Target, a DUF6624 domain-containing protein from Acetobacteraceae: MAMFNTDWDNSQWVRGILKTHGWTRIVKAGKKSSRMMWLLIQHADNDPALQVMALRQIEPLMKTGQFDKADYALLTDRVSLATVGTQYYGSQLSCQHNHYAPFSLDAKGSDPKVLDARRASMGLMSEAKYLTYLPPHC

Starting antibody Fv: VH: EVQLQESGPGLVKPSETLSLTCTVSGDSITYSQLNWIRQPPGRALEWMGYILSNGNTDYSLSLRSRITISRDTSKNQYSLRLSSVTAADTAMYYCALLAGVVPPSIYWGQGTTVTVSS VL: DIVLTQSPSSLSASVGDRVTITCRASESGGGKGNTKLHWFQQKPGKAPKLLIYLAELLQSGVPSRFSGSGSGTDFTLTISSLQPEDFATYYCQQTWGLPWTFGQGTKLEIK

A model of the two together, with the target as the first chain:
Amino acid sequence: MAMFNTDWDNSQWVRGILKTHGWTRIVKAGKKSSRMMWLLIQHADNDPALQVMALRQIEPLMKTGQFDKADYALLTDRVSLATVGTQYYGSQLSCQHNHYAPFSLDAKGSDPKVLDARRASMGLMSEAKYLTYLPPHC
Amino acid sequence: EVQLQESGPGLVKPSETLSLTCTVSGDSITYSQLNWIRQPPGRALEWMGYILSNGNTDYSLSLRSRITISRDTSKNQYSLRLSSVTAADTAMYYCALLAGVVPPSIYWGQGTTVTVSS
Amino acid sequence: DIVLTQSPSSLSASVGDRVTITCRASESGGGKGNTKLHWFQQKPGKAPKLLIYLAELLQSGVPSRFSGSGSGTDFTLTISSLQPEDFATYYCQQTWGLPWTFGQGTKLEIK
């Protein structure tokens, strides 16, 4: 009952906050508030408009150090998958033959050197190292 | 400034293969999606299919058995092949490139008319 | 296939009018949250131009008199004060369910 509407209700509530106050206000409320808001937005897969709205507000903040680059990169990949159909930083994983692996990388990102350079520019560890922290089977 | 230009024969005989090229200037193929869209005279737009920057394709159900979309990254070109054409395939053909997500950048070619006639 | 039905199919309006065009999908993209519905403007002899993406987001360079709303199966494009350059055909497009589809179009003519 409430479970089936929770993601939508959360996204509408978040949308109201972003339209009324903006992400800058959320940053001023502290890191815990920013992290919670980001998690709600990151997982709002049924509302890519909200995710893009957030990215548009976050981009200037990320450039001035007021938002975490790694979180920006992860949300960018979710939005890119939902719109363009590929991802840039390899942050989104699927279970492939019982192992976690990134899916739908763009052509250049299939080269590990290119992918890891992109990841490093956003403060992410290499893809291969990241995978070692995950359960060996999914 | 990204620009797209469709090219190919304007007249194709029934049962033959329609073959078009979309040439992209000023763009990196990375992080992009190329769509083929057609519009019969006086009719609505019809999505034909796409090719993603990773090479994955998908096509409209009605065209799936007759269509191939491919790319040549060395030439910044995309191709459309539609086999076994009939008069129903007469249309203006567009390529459209979606690049970026914040903000999205979408670029259209000016279109090329293909007539299927004996 | 997801069928998009636009209403009206055509209309006549005067400069300064408020215009509303609707797009109804035959099925949703999953609950009320899916908003991968886009609006295009097309003038005769020209390629379509993106106006609104993801149901409500204004494309860069598009005047603020254009707005979009909706979720689920019902979406709306609104022009708050019609200008002479707005007379065109408008299309909605969904990208939540392959194959992607366009609406049949709404032709907006000067009265």

The site is largely helical, centered on target P48 to E59 and V79 to V84, and bordered by W8, R15, K19, N46, G85 to Y89 and S104 to K108. Numbering is sequential along each chain. Antibody residues are marked heavy or light, and unmarked residues belong to the target. All structures and binding effects are computed predictions, not measurements. Each variant is made from and compared with the template, the best design so far.

## Variant 1

Heavy S32Q/S53Y is combined with light L57R. Heavy S32 grazes V84, heavy S53 shares a backbone hydrogen bond with A107, and light L57 rests on V52. The combination is a large predicted loss for binding. No reliable pose emerges, so neither the added bulk nor the new charge can be singled out. The starting design remains the template.

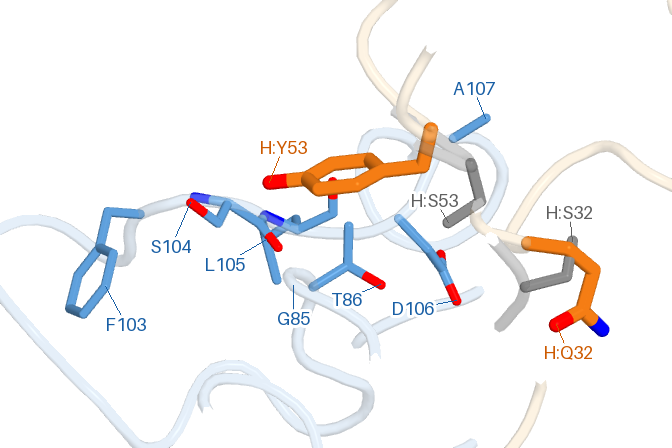
Heavy S32Q/S53Y is laid onto the template's pose near T86 and S104 to A107, with old side chains gray, new ones orange and target residues blue. Here and below, any dashes link polar atoms that lie close in one sampled model; the text follows the consensus of the predictions, so the two can differ.

## Variant 2

Heavy Y31I/N54K accompanies light E56R. Heavy Y31 lies against Y88, heavy N54 skims T86 and the S104 loop, and light E56 touches A49 and forms salt bridges with R15 and K19. The predicted effect on binding is roughly null, and the template stays.

Light R56 gives up the salt bridges and sits against the like-charged R15, while heavy L52 leaves G85 and T86. New hydrogen bonds, from the heavy I31 backbone to A107 and from heavy S32 to T86, may compensate.

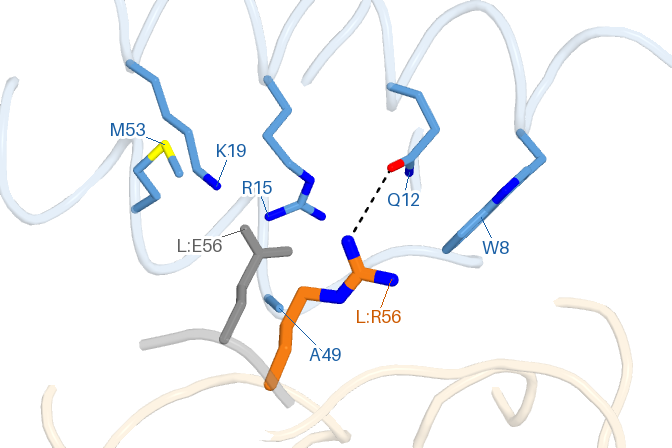
Light E56R is shown with R15, K19 and A49.

## Variant 3

Heavy S105G and light G31S/W100Y alter residues with no stable target contact. This variant is predicted to bind about as well as the template and is not kept. Light S31 only brushes N46 and the other new residues stay clear, which probably explains why little changes.

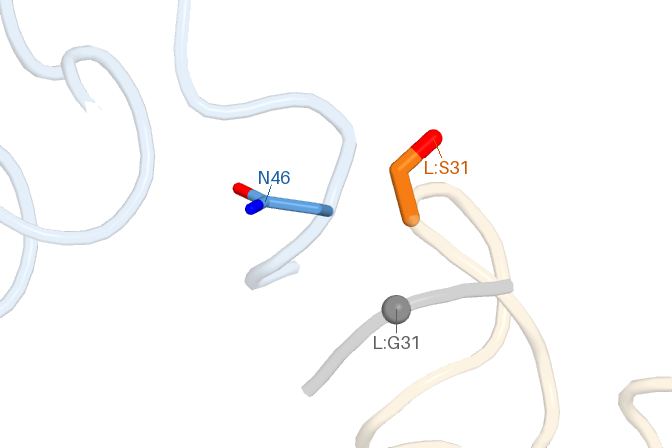
Light G31S is shown near N46, with the template laid onto the variant's pose.

## Variant 4

Light L54T changes a CDR-L2 leucine nestled among P48, A49, V52 and T83. With this swap, binding is expected to weaken sharply, and the template stays. The complex cannot be modelled with confidence. Threonine, shorter and more polar, probably fails to cover this mostly nonpolar patch.

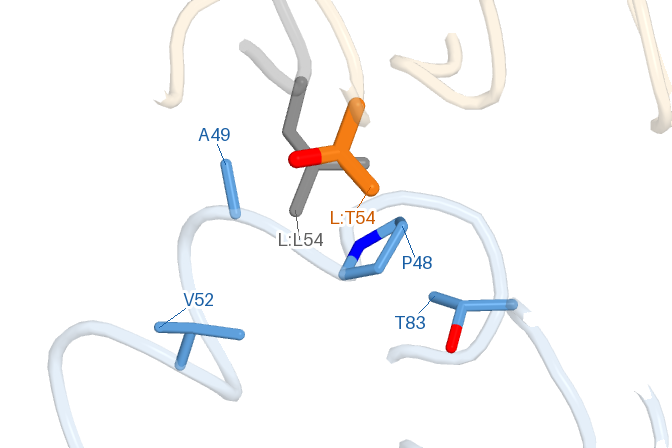
Light L54T is shown with P48, A49, V52 and T83.

## Variant 5

Heavy Q33I replaces a CDR-H1 glutamine hydrogen-bonded to the V84 backbone. The swap is a large predicted loss for binding and is dropped. No dependable pose results. The isoleucine side chain cannot form hydrogen bonds, so the amide likely helps anchor this loop.

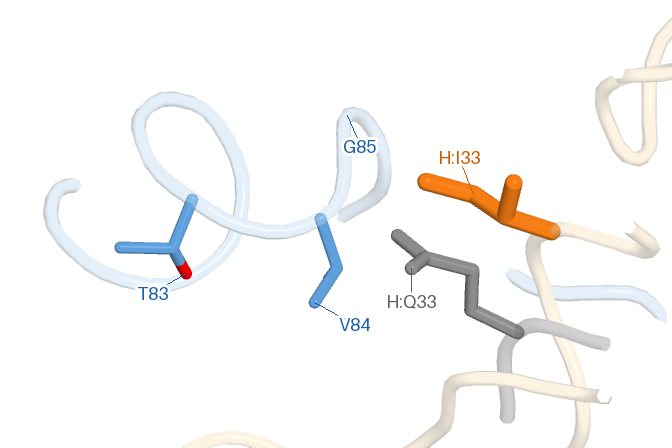
Heavy Q33I is shown with T83, V84 and G85.

## Variant 6

Heavy V102F enlarges a CDR-H3 residue that lies against L55 and R56. Its computed effect on binding is unfavorable, so valine stays.

The ring reaches V52, L55, V79, S80 and T83, but the pose shifts. Heavy Q33 loses its bond to V84, and heavy L52 lifts off G85 and T86. Making room for the ring apparently costs more than its wider packing returns.

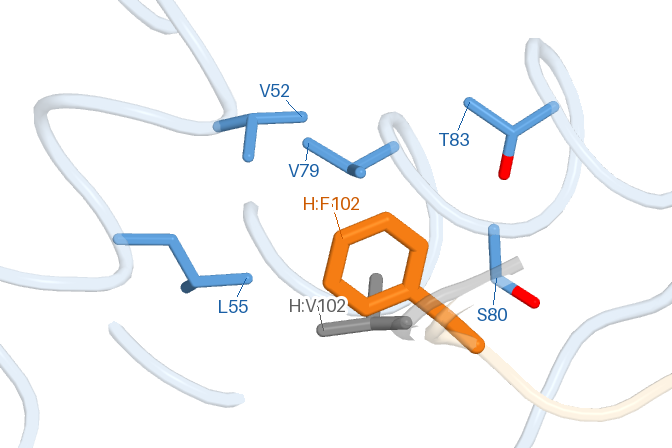
Heavy V102F is shown with V52, L55, V79, S80 and T83, the template laid onto the variant's pose.

## Variant 7

Heavy P103R replaces a CDR-H3 proline that has no lasting contact with the target. Versus the template, this variant is predicted to be the stronger binder.

The arginine forms a salt bridge with E59 and lies along R56, and the heavy V102 backbone gains a hydrogen bond to R56. Light T35 also bonds to the A49 backbone. These gains seem to outweigh repulsion between the neighboring arginines. The variant becomes the template.

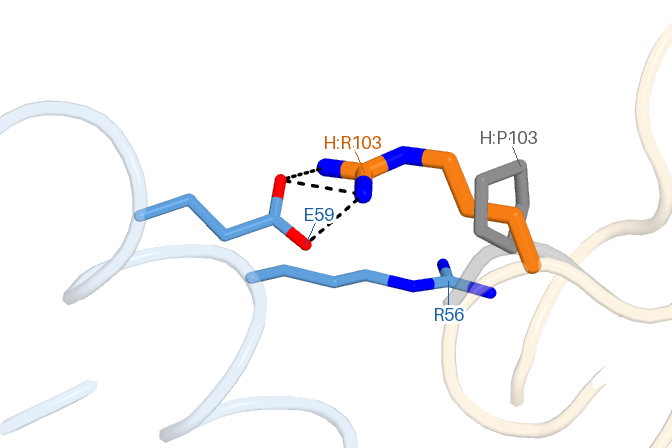
Heavy P103R is shown with R56 and E59.

## Variant 8

Light L57K puts a charge in place of the CDR-L2 leucine resting on V52. When it is applied, predicted binding weakens greatly, and the swap is discarded. As with arginine here in variant 1, no reliable pose is found. V52 probably needs a nonpolar partner, and nearby R56 may repel a positive charge.

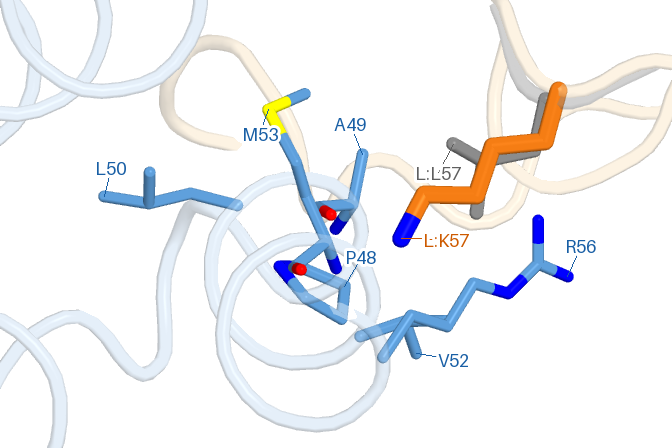
Light L57K is laid onto the template's pose near A49, V52, M53 and R56.

## Variant 9

Heavy I29L/S105K is paired with light K32G. Of the old residues, only light K32 steadily touches the target, at W8. The set is a predicted gain for binding, and all three swaps enter the template.

None of the new residues holds a target contact. Elsewhere, heavy N54 gains a hydrogen bond to the L105 backbone and light L57 reaches A49. The loops may settle more favorably, but no single swap can be credited.

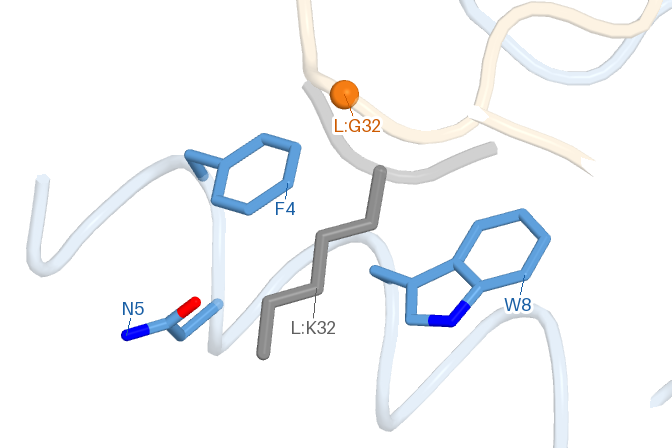
Light K32G is shown with F4, N5 and W8.

## Variant 10

Light K36E reverses the charge of a CDR-L1 lysine that leans on P48 and hydrogen-bonds to the A82 backbone. The modelled effect on binding is strongly unfavorable, and lysine is retained.

Glutamate still touches P48 but cannot donate a hydrogen bond to a backbone carbonyl. The A82 bond disappears, as do those from heavy Q33 to T83 and heavy N54 to L105, suggesting that the lysine helps seat both chains.

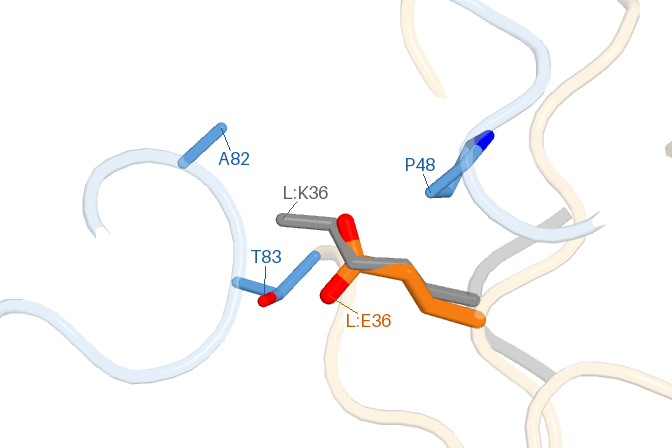
Light K36E is shown with P48, A82 and T83.

## Variant 11

Heavy N54D joins light G31K/G32K. Heavy N54 bonds to L105 and touches D106, the light G31 backbone bonds to N46, and light G32 has no steady partner. The variant is predicted to be about as good a binder as the template, which stays.

Heavy D54 now bonds to S104, while light K32 meets W8 and takes over the bond to N46. Heavy Y31 trades Y88 for A107. The exchanges appear to balance.

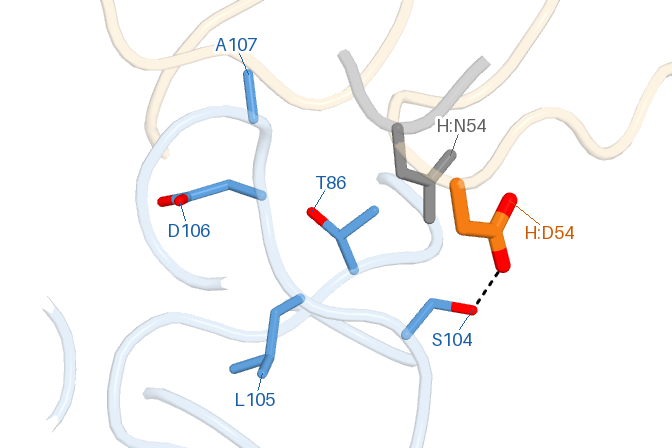
Heavy N54D is shown with T86 and S104 to A107.

## Variant 12

Light W100Y, now alone, changes a CDR-L3 residue with no persistent target contact. Binding is expected to remain essentially unchanged, and the swap is not carried forward. Tyrosine merely grazes T83, so either aromatic probably contributes little directly.

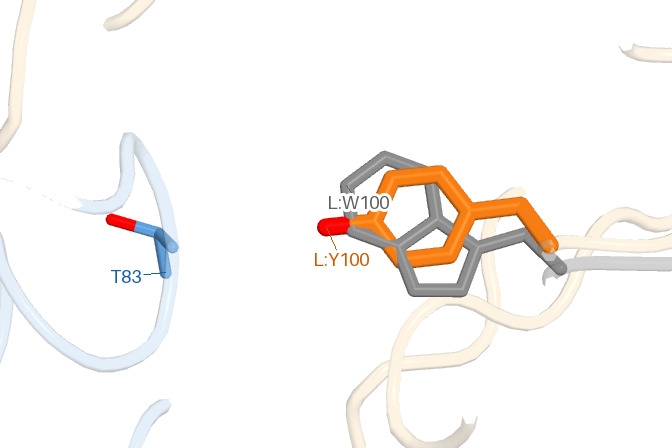
Light W100Y is shown with T83.

## Variant 13

Heavy Y31Q/P104Q comes with light L54W. Heavy Y31 contacts S80 and Y88, heavy P104 brushes R56, and light L54 covers P48 and A49. Together the swaps are a large computed loss for binding, and none is kept.

Without a trustworthy pose, the cause is unresolved. Tryptophan may overfill the patch that threonine seemed to underfill, but losing the tyrosine ring or the proline's rigidity could also matter.

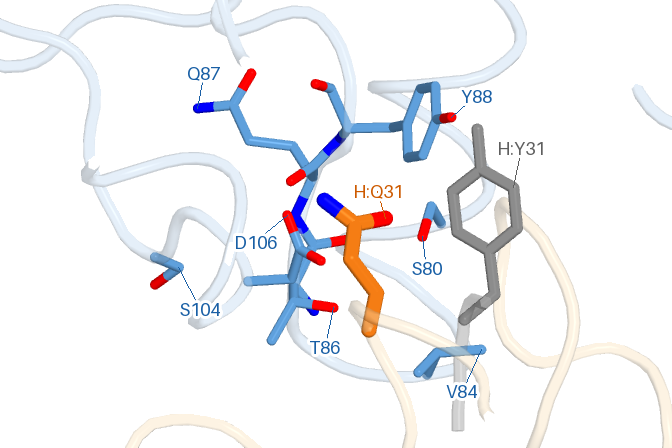
Heavy Y31Q is laid onto the template's pose near S80, V84 and Y88.

## Variant 14

Heavy S28A/N54A is combined with light K36L. Heavy S28 skims K108, while heavy N54 and light K36 bond to the backbones of L105 and A82, respectively. The predicted effect on binding is unfavorable, leaving the template in place.

Light L36 packs against P48 and T83, and the alanines hardly reach the target. Both hydrogen bonds are gone, which plausibly explains the decline, although the swaps' contributions cannot be separated.

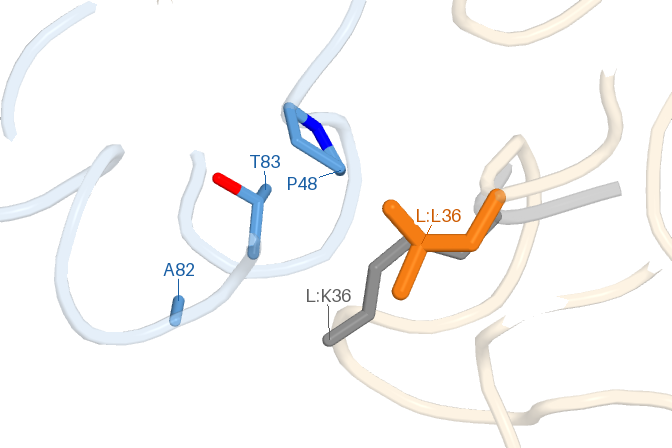
Light K36L is shown with P48, A82 and T83.

## Variant 15

Heavy S32G/V102A/P104A trims three side chains. Heavy V102 sits against L55 and R56, while heavy S32 and heavy P104 lightly touch V84 and R56, respectively. Versus the template, this variant is predicted to be a much weaker binder and is set aside.

Heavy A102 instead meets V79, S80 and T83, and heavy A104 grazes V84. CDR-H3 appears to slip from its seat, perhaps through lost bulk, lost rigidity or both.

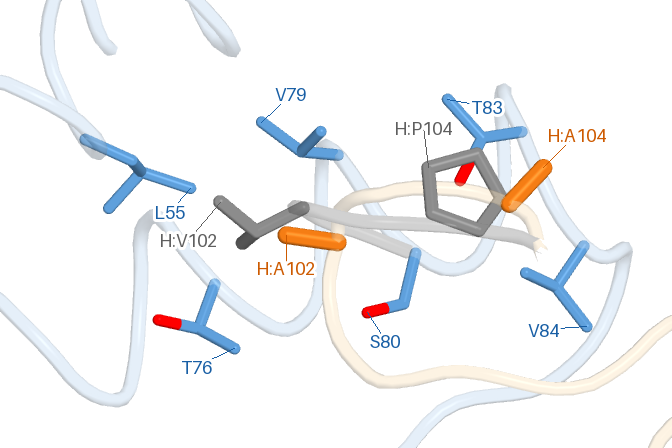
Heavy V102A/P104A is shown with L55, V79, S80, T83 and V84, the template laid onto the variant's pose.

## Variant 16

Heavy G100I adds a branched side chain to a CDR-H3 glycine that just reaches V84. With this swap, binding is expected to weaken greatly, and the template stays.

Isoleucine finds no stable contact. Heavy Y31 moves from S80 and Y88 to A107, and heavy Q33 loses its bond to T83. The loop may depend on glycine's small size or backbone freedom.

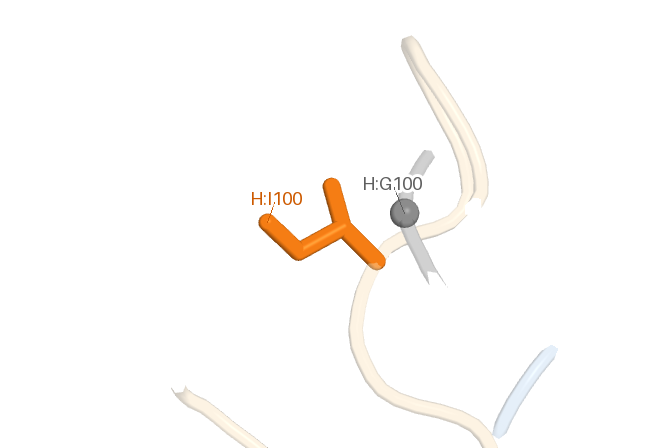
Heavy G100I is shown with no target residue close enough to draw.

## Variant 17

Heavy G100R places a long, flexible, charged side chain at the same glycine beside V84. It is a large predicted loss for binding and is not adopted.

Arginine also fails to engage the target, and the same heavy Y31 and heavy Q33 contacts vanish. Similar results from such different side chains suggest that the problem is the removal of glycine itself.

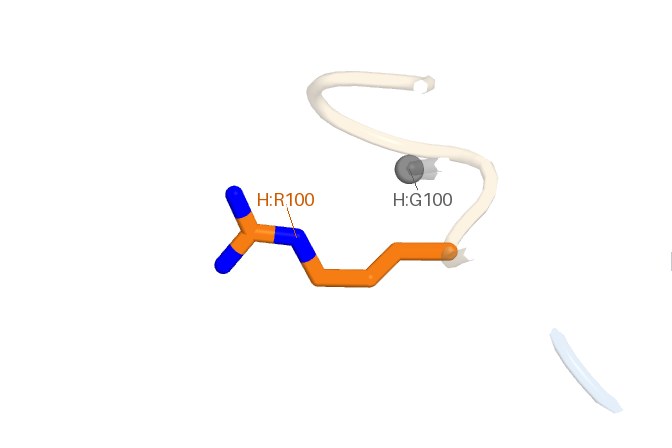
Heavy G100R is shown without target residues, none being within drawing range.

## Final design and preferences of the site

The best design is variant 9, which carries heavy I29L/P103R/S105K and light K32G. It has a confidently modelled interface and is predicted to bind far better than the starting Fv.

Final sequence: VH: EVQLQESGPGLVKPSETLSLTCTVSGDSLTYSQLNWIRQPPGRALEWMGYILSNGNTDYSLSLRSRITISRDTSKNQYSLRLSSVTAADTAMYYCALLAGVVRPKIYWGQGTTVTVSS VL: DIVLTQSPSSLSASVGDRVTITCRASESGGGGGNTKLHWFQQKPGKAPKLLIYLAELLQSGVPSRFSGSGSGTDFTLTISSLQPEDFATYYCQQTWGLPWTFGQGTKLEIK

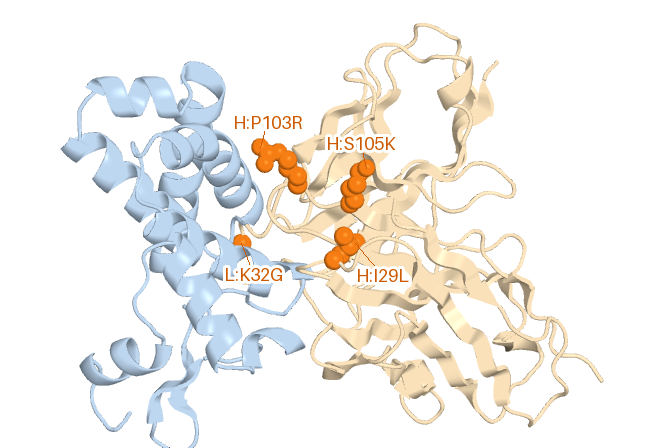
The final complex is shown with the target pale blue, the antibody pale orange and side chains that differ from the start as orange spheres.

The predictions favor medium-sized aliphatic side chains against the target's helices: leucine at light 54 and light 57 over P48, A49 and V52, and valine at heavy 102 against L55 and R56. Heavy L52, heavy L98 and heavy V101 extend the packing across the V79 to T86 region, though they are not varied. Hydrogen-bond donors are favored facing the A82 to V84 backbone, supplied by light K36 and heavy Q33. Arginine at heavy 103, which reaches E59, is the only improvement traceable to a single swap.

The edges appear more tolerant. Light 100 accepts tyrosine, and some combinations that alter heavy 31, heavy 54, light 31, light 32 or light 56 leave predicted binding about level. The predictions disfavor positive charge at light 57, a small polar residue at light 54, an acid at light 36, isoleucine in place of the heavy 33 amide, phenylalanine at heavy 102 and bulky replacements for heavy G100. Extra local packing is not favored when it displaces the hydrogen bonds to the A82 to V84 backbone.